Mutating a nanobody against Streptobacillus dTTP/UTP pyrophosphatase

Target, dTTP/UTP pyrophosphatase from Streptobacillus: MKIYLASSSPRRKEILSMIINNFEIHVPKFDENEFNKKTNIKDPIELTLKLAEEKAVTAFNELKGIKDKLIISADTIVYFNKKIYGKGTNKEKSLKMLYELNNNVHEVITGVCIIYDDDIIKFTCKTKVYFANNSKETIEYYINNFSPFDKAGAYGIQDAGSILIEKIEGSYHNVMGLPIREVFNELRKIYEI

Starting nanobody, numbered sequentially rather than by an antibody scheme: EVQLVESGGGLVQAGGSLRLFCAASGFTFGSTEMAWLRQAPGKRREWVATINPGGITEYADSVKDRFTISRDNAKNTVSLQMNSLKPEDTAIYFCARVERRTGDYVYIRYSYWGQGTQVTVSS

Predicted structure:
């Protein structure tokens, strides 16, 4: 059985490596930005499941010449005040996102899709993240020194982003981008891990 | 052993109707959520409709008000009545068993796909 992580995220690679020694990266040719422009999905759970599934199915089809394959994909969003927060992409947008999340509780939701044979498994994991009442200077320090522009909500918990966070309720690895416990449990149903 | 066998596909003119059937065996059908999915040539698999054990249904926006999913627990069958068919409905239709948990941890598994049944809608 060949295992593929359908993600370009270095964080997801690191997380999956904790439980699997041998897997390959296959980044699907899926235009996430174009999908997000066209979609009318407003529910964050529905959106993360759909995006994870689209990535996994795309990778599965691109690898159709490979038999006995397992595809793992994920999509992670930050959800606060009925708004879905994507990547900050630049300093100005990232600052705005962090100011809005500051001194509030938001949810990090990761949708995961696993395809093995013709079976499709989709699930979400949700973690509550409590931002402290951070000074403007602390937020600016974080943005300027760590450039978290490729991360949902403009922060990463695994590095210096933890200076903004008072506590979490739920999976740490879910906030990083892959709920490893749930992934492990599903993989064990498919093969001996 | 779980088996799902789809039937009832065929060629139909736009505006026409077809009824698909799925025969299920190898599991406790009456307590299991069931779904129809479809795959058009060169396109990704798309969810169409779901029916839970209690008969509550959900539909993709693209088929709402045109398609009706139903189940017969005595015969272990799921059906899909497709009305007002469009060329865009052309696809292989697959029946699936659904395992679903909801709440803070949402889990959905579609499994045990049969051969599917081809539906072709001509304009």
């Amino acid at each position: 059985m060949k295992i593929y992580l359908a993600s370009s995220s270095p964080r997801r690679k690191e997380i999956l490596s904790m439980i699997i020694n041998n897997f390959e990266i296959h980044v699907p040719k899926f235009d996430e930005n174009e999908f997000n422009k066209k979609t009318n999905i407003k529910d964050p759970i529905e959106l993360t499941l759909k995006l994870a599934e689209e990535k996994a199915v795309t990778a599965f089809n691109e690898l159709k010449g490979i038999k006995d394959k397992l595809i793992i994909s994920a999509d992670t969003i930050v959800y606060f005040n009925k708004k879905i927060y994507g990547k900050g992409t630049n300093k100005e947008k990232s600052l705005k996102m962090l100011y809005e999340l500051n001194n509030n509780v938001h949810e990090v939701i990761t949708g995961v899709c696993i395809i093995y044979d013709d079976d499709i498994i989709k699930f979400t994991c949700k973690t509550k993240v409590y931002f402290a009442n951070n000074s403007k200077e602390t937020i600016e320090y974080y943005i300027n020194n760590f450039s978290p522009f490729d991360k949902a909500g403009a922060y990463g918990i695994q590095d210096a982003g933890s200076i903004l966070i008072e506590k979490i309720e739920g999976s740490y690895h879910n906030v990083m981008g892959l709920p490893i416990r749930e992934v492990f449990n599903e993989l064990r149903k498919i093969y001996e891990i | 052993e779980v088996q799902l066998v789809e039937s009832g596909g065929g060629l139909v003119q736009a505006g026409g109707s077809l009824r698909l059937f799925c025969a299920a065996s190898g599991f406790t059908f009456g307590s299991t959520e069931m779904a129809w999915l479809r795959q058009a040539p060169g396109k990704r698999r798309e969810w169409v409709a779901t029916i839970n054990p209690g008969g509550i249904t959900e539909y993709a926006d693209s088929v709402k008000d045109r398609f009706t999913i139903s189940r017969d627990n005595a015969k272990n069958t799921v059906s899909l009545q497709m009305n007002s068919l469009k060329p865009e409905d052309t696809a292989i239709y697959f029946c699936a068993r659904v395992e679903r948990r909801t709440g803070d941890y949402v889990y959905i598994r579609y499994s045990y796909w049969g051969q599917g049944t081809q539906v072709t809608v001509s304009s």

All structures and changes in binding described here are computed, not measured.

1. Does the binder mutation E99D favour or disfavour binding? Prediction: It disfavours binding, so the starting design remains the incumbent. E99, in the CDR3 loop, has no steady contact with the target, yet shortening it leaves the nanobody without a reliable placement. The contacts do not explain this loss.

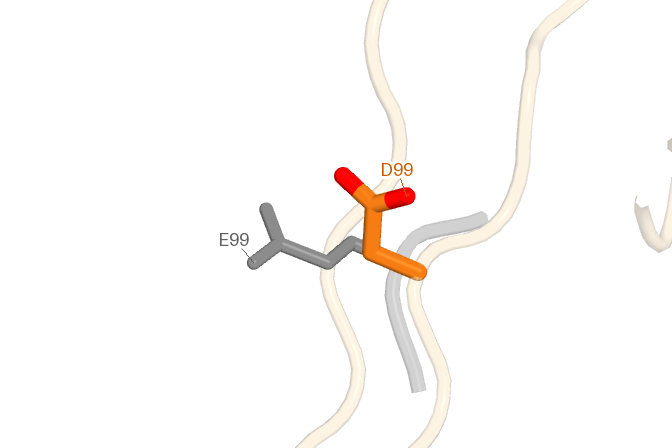
E99D, with the old side chain gray and the new one orange; target residues, blue in close-ups, are too distant to appear. These views use one predicted model apiece and draw its polar contacts as dashes; only those that persist from model to model count as bonds in the text.

2. Does the I108L variant retain less affinity than the incumbent? Prediction: Yes, it retains less. In CDR3, I108 rests against target strand residue K122 and pairs with it through a backbone hydrogen bond. With leucine, the docking becomes uncertain. Isoleucine branches next to the backbone, which may favour the extended shape that strand pairing needs.

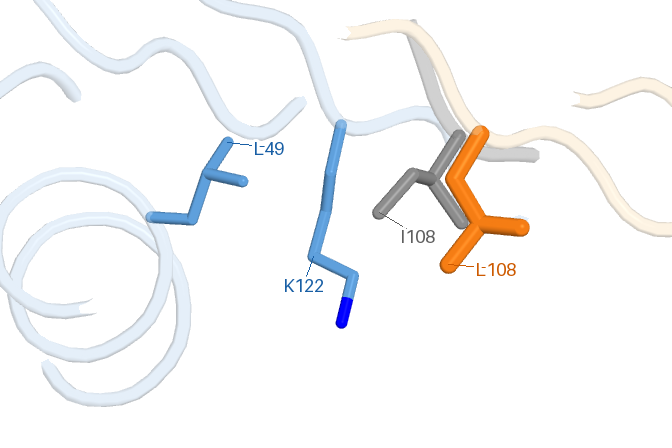
I108L beside target L49 and K122.

3. Does Y110W make this nanobody a weaker binder? Prediction: Yes, a weaker one. Y110 continues the CDR3 pairing, bonding backbone to backbone with target I120. The tryptophan variant has no dependable bound structure, perhaps because the larger ring is hard to fit beside the strand.

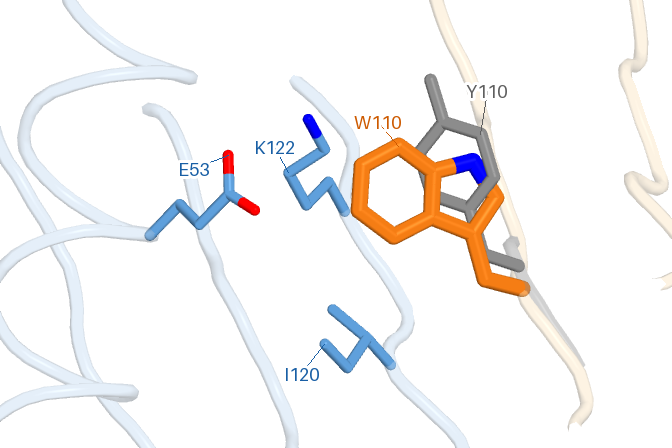
Y110W with target E53, I120 and K122.

4. Could Y110H weaken the interaction? Prediction: Yes, it likely does. Histidine could in principle keep the backbone bond to target I120, but no convincing complex emerges. A smaller ring is evidently not enough to help here.

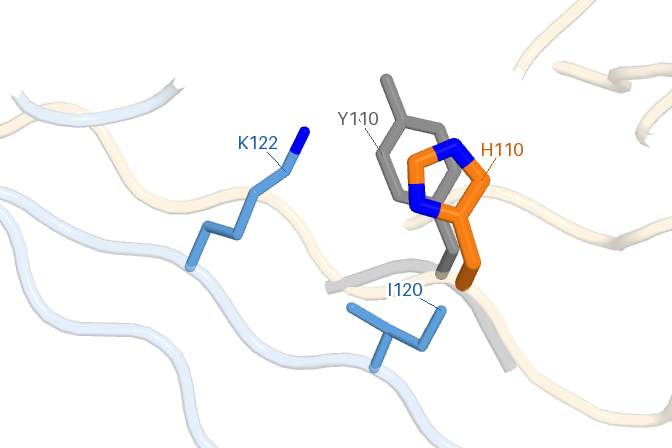
Y110H near target I120 and K122.

5. Is R109F a gain, a loss or a wash? Prediction: A loss. CDR3 residue R109 forms a salt bridge with target D119 and lies against I121. Phenylalanine offers a nonpolar surface but no charge, which may be why this variant cannot be placed with confidence.

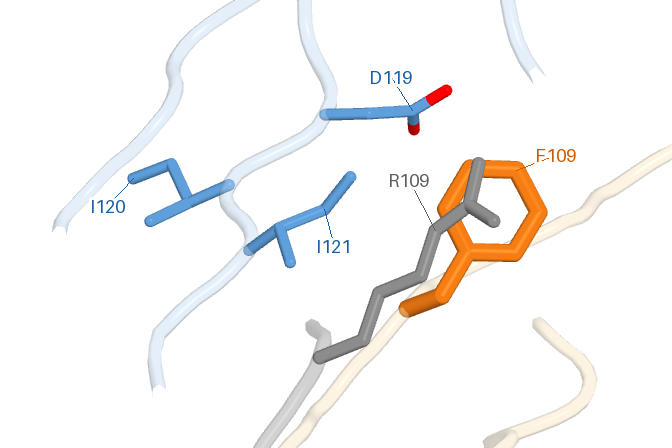
R109F alongside target D119, I120 and I121.

6. Does E99D together with T102G raise binding? Prediction: It doesn't; it lowers it. Neither original CDR3 residue steadily touches the target, and the variant's docking is unresolved, so contacts offer no explanation. E99D also loses alone, leaving the effect of glycine unknown.

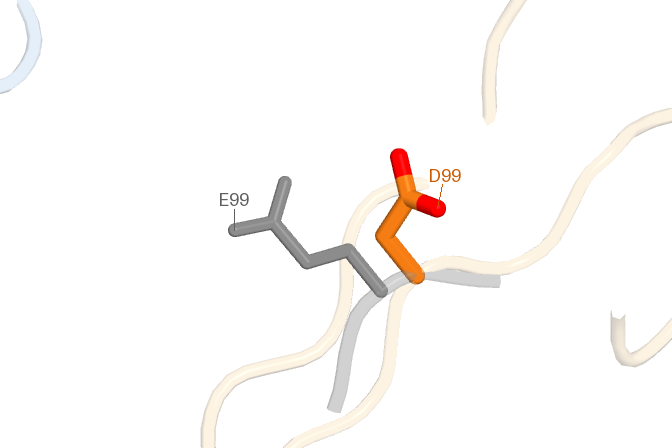
E99D, with no target residue near enough to draw.

7. Do V106M and Y110N together favour or disfavour binding? Prediction: They disfavour it. In CDR3, V106 nestles against target helix residue I45 and hydrogen-bonds through its backbone to T124, while Y110 pairs with target I120. The double mutant finds no trustworthy fit. Either change might unsettle the strand pairing.

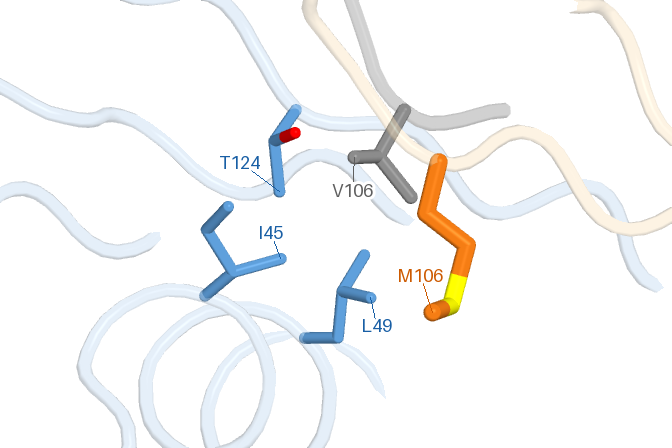
V106M among target I45, L49 and T124.

8. Does the Y105N variant retain less affinity than the incumbent? Prediction: No, it holds more, and it becomes the incumbent. The CDR3 tyrosine leans on target F123 and E182. Asparagine instead sits against T124 and C125 and hydrogen-bonds to the backbone of K126. A short amide seems well suited to the polar groups along this target strand.

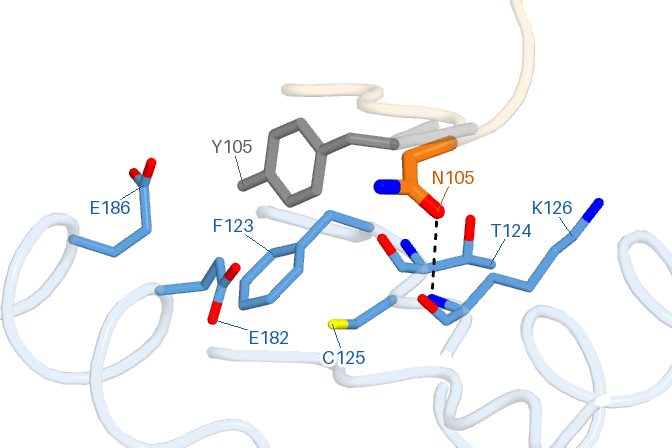
Y105N with target F123 through K126, E182 and E186.

9. Do T102N and N105Y make a weaker binder? Prediction: Yes, weaker, so N105 stays. Position 102 still makes no lasting contact. The restored tyrosine touches target F123 and T124 but gives up C125 and the bond to K126. Given round 8, the reversal is the likelier cause, although T102N is not tested alone.

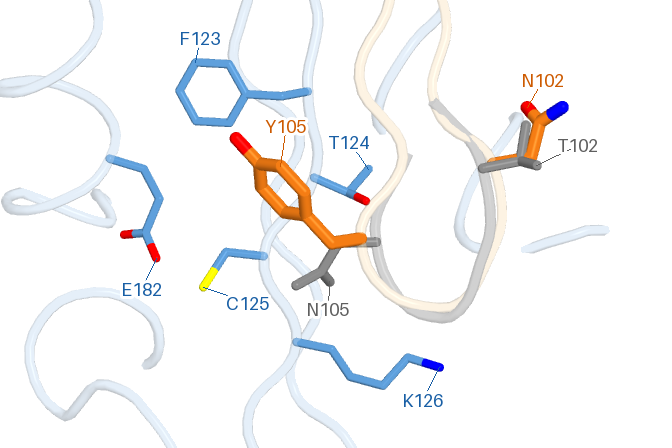
N105Y and T102N, with target F123 through K126 and E182.

10. Could Y107W weaken the interaction? Prediction: Unlikely; it should stay similar, and the incumbent is kept. At this CDR3 position, either ring lies over target I121, F123 and E186 and hydrogen-bonds to E186. Both are aromatic hydrogen-bond donors, which plausibly makes them interchangeable in this setting.

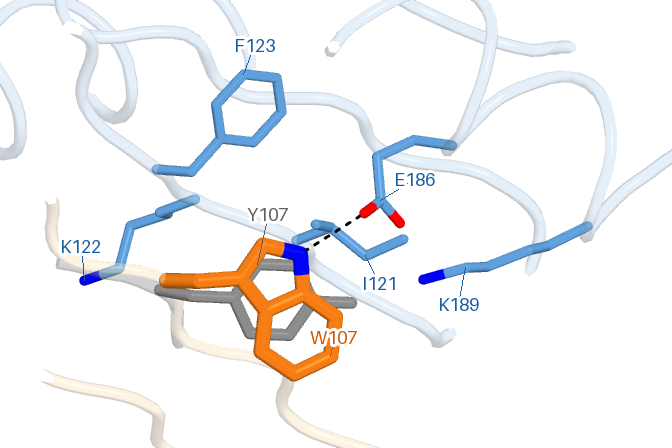
Y107W with target I121, K122, F123, E186 and K189.

11. Is Y107W plus Y110T a gain, a loss or a wash? Prediction: A gain, and both mutations carry forward. W107 keeps the tyrosine's contacts. T110 keeps the backbone bond to target I120 but no longer presses against that residue. Elsewhere, binder S111 gains a hydrogen bond to target D119, while framework residue W113 loses its bond and packing with target D118. Since Y107W alone is neutral, threonine appears to matter, by itself or with tryptophan. Its preference for strands may supply what tyrosine, tryptophan and histidine do not at position 110: an extended backbone without a bulky ring.

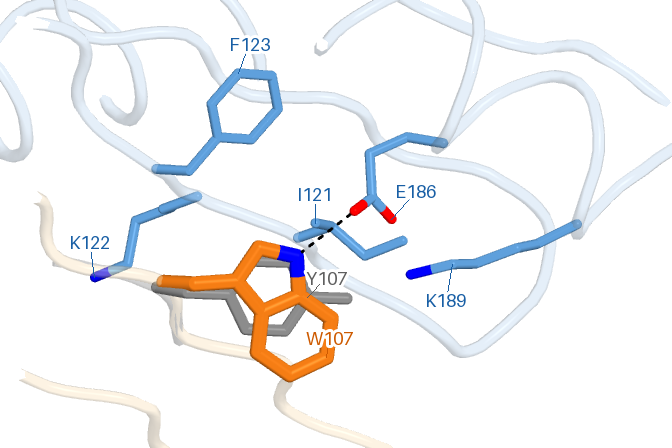
Y107W, one of the paired mutations, near target I121, F123 and E186.

12. Do D104G and W107Y raise binding? Prediction: They don't; they lower it. CDR3 position 104 only grazes target K126 before and after, and position 107 keeps its partners, but binder N105 loses contact with target C125. Glycine may loosen the loop, or tryptophan may matter alongside T110; this round cannot separate the two.

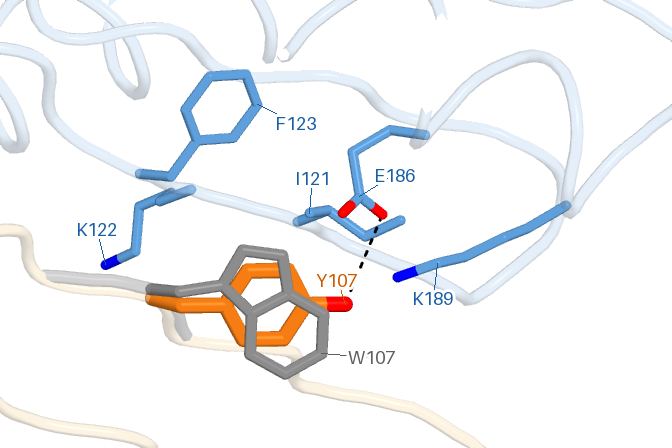
W107Y near target I121, F123 and E186.

13. Does S111R favour or disfavour binding? Prediction: It favours binding and joins the incumbent. The CDR3 serine hydrogen-bonds to target D119, whereas arginine lies against that residue. Positive charge may suit the acidic patch of D118 and D119, although the model shows no salt bridge from R111.

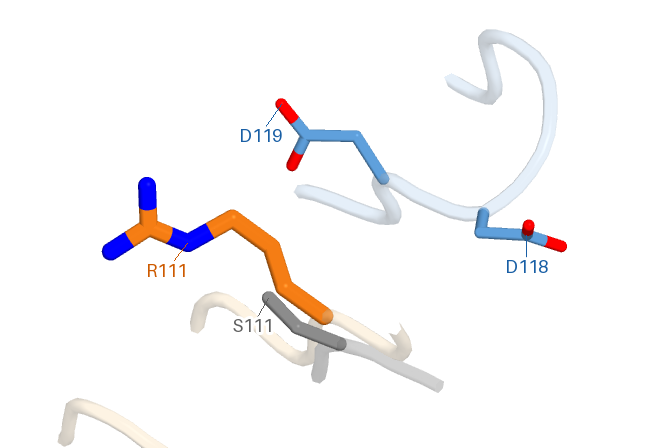
S111R beside target D118 and D119.

14. Does the T110Y variant retain less affinity than the incumbent? Prediction: Yes, it retains less, so T110 stays. Both residues make the backbone bond to target I120, and the contacts do not account for the difference. This single reversal does isolate a benefit from threonine, possibly owing to its compact, branched shape.

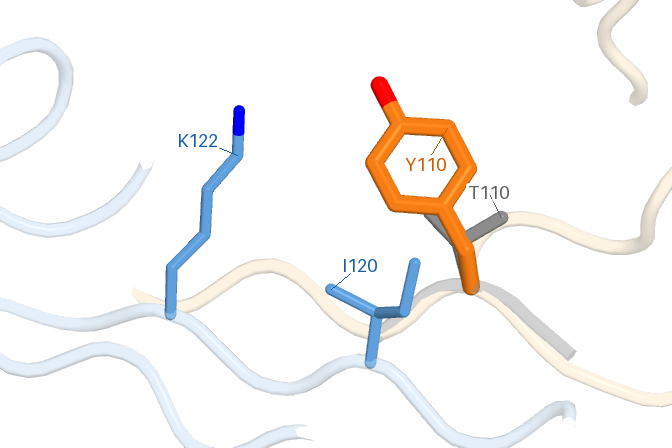
T110Y next to target I120 and K122.

15. Does N105R make this nanobody a weaker binder? Prediction: Yes, a weaker one. In the incumbent, N105 fits against target T124 and C125 and hydrogen-bonds to T124 and the K126 backbone. Arginine trades these for a salt bridge with target E182, close to the positive R181. An unfavourable approach between framework R44 and target K50 also disappears. The charge gains apparently cannot offset the lost strand contacts and the new repulsion.

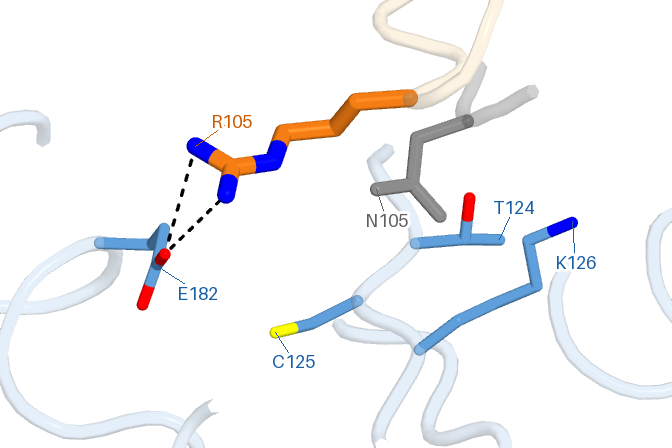
N105R with target T124, C125, K126 and E182.

16. Could R109E weaken the interaction? Prediction: Yes, it likely weakens it greatly, and the incumbent stands. R109 bridges to target D119 and rests on I121; with glutamate, no reliable complex is found. Phenylalanine in round 5 removes the positive charge, while glutamate reverses it and probably repels D119.

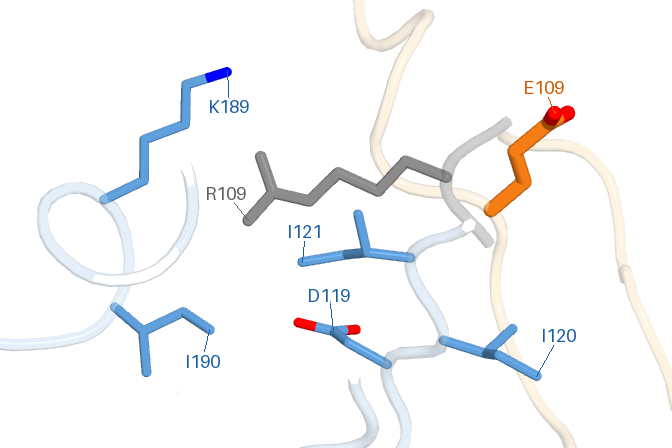
R109E with target D119, I120, I121, K189 and I190.

The best design carries Y105N, Y107W, Y110T and S111R. It is predicted to bind far better than the start, with moderate confidence in its modelled interface.

Final sequence: EVQLVESGGGLVQAGGSLRLFCAASGFTFGSTEMAWLRQAPGKRREWVATINPGGITEYADSVKDRFTISRDNAKNTVSLQMNSLKPEDTAIYFCARVERRTGDNVWIRTRYWGQGTQVTVSS

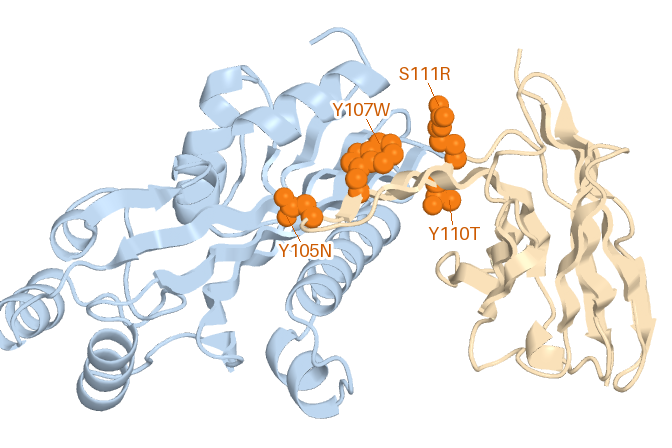
The final complex, with the target pale blue, the binder pale orange and side chains that differ from the start as orange spheres.

The predictions favour a CDR3 that runs alongside the target's strand, with binder V106, I108, T110 and Y112 pairing backbone to backbone with target T124, K122, I120 and D118, respectively. Side chains that branch near the backbone seem to suit positions 106, 108 and 110. Position 105 does best with a short amide that reaches target T124 and K126. Position 107 accommodates an aromatic donor that covers target I121 and F123 and bonds to E186.

They also favour arginine at 109 and 111, facing target D119. Further salt bridges join binder R44, R45 and D104 to target E54, D118 and K126, respectively, though no round isolates their value.

The changes to avoid, on these predictions, are an acid at 109 above all, phenylalanine at the same position, rings at 110, leucine at 108, and tyrosine or arginine at 105. Even shortening E99 is disfavoured, so a residue without steady target contact is not necessarily free to change.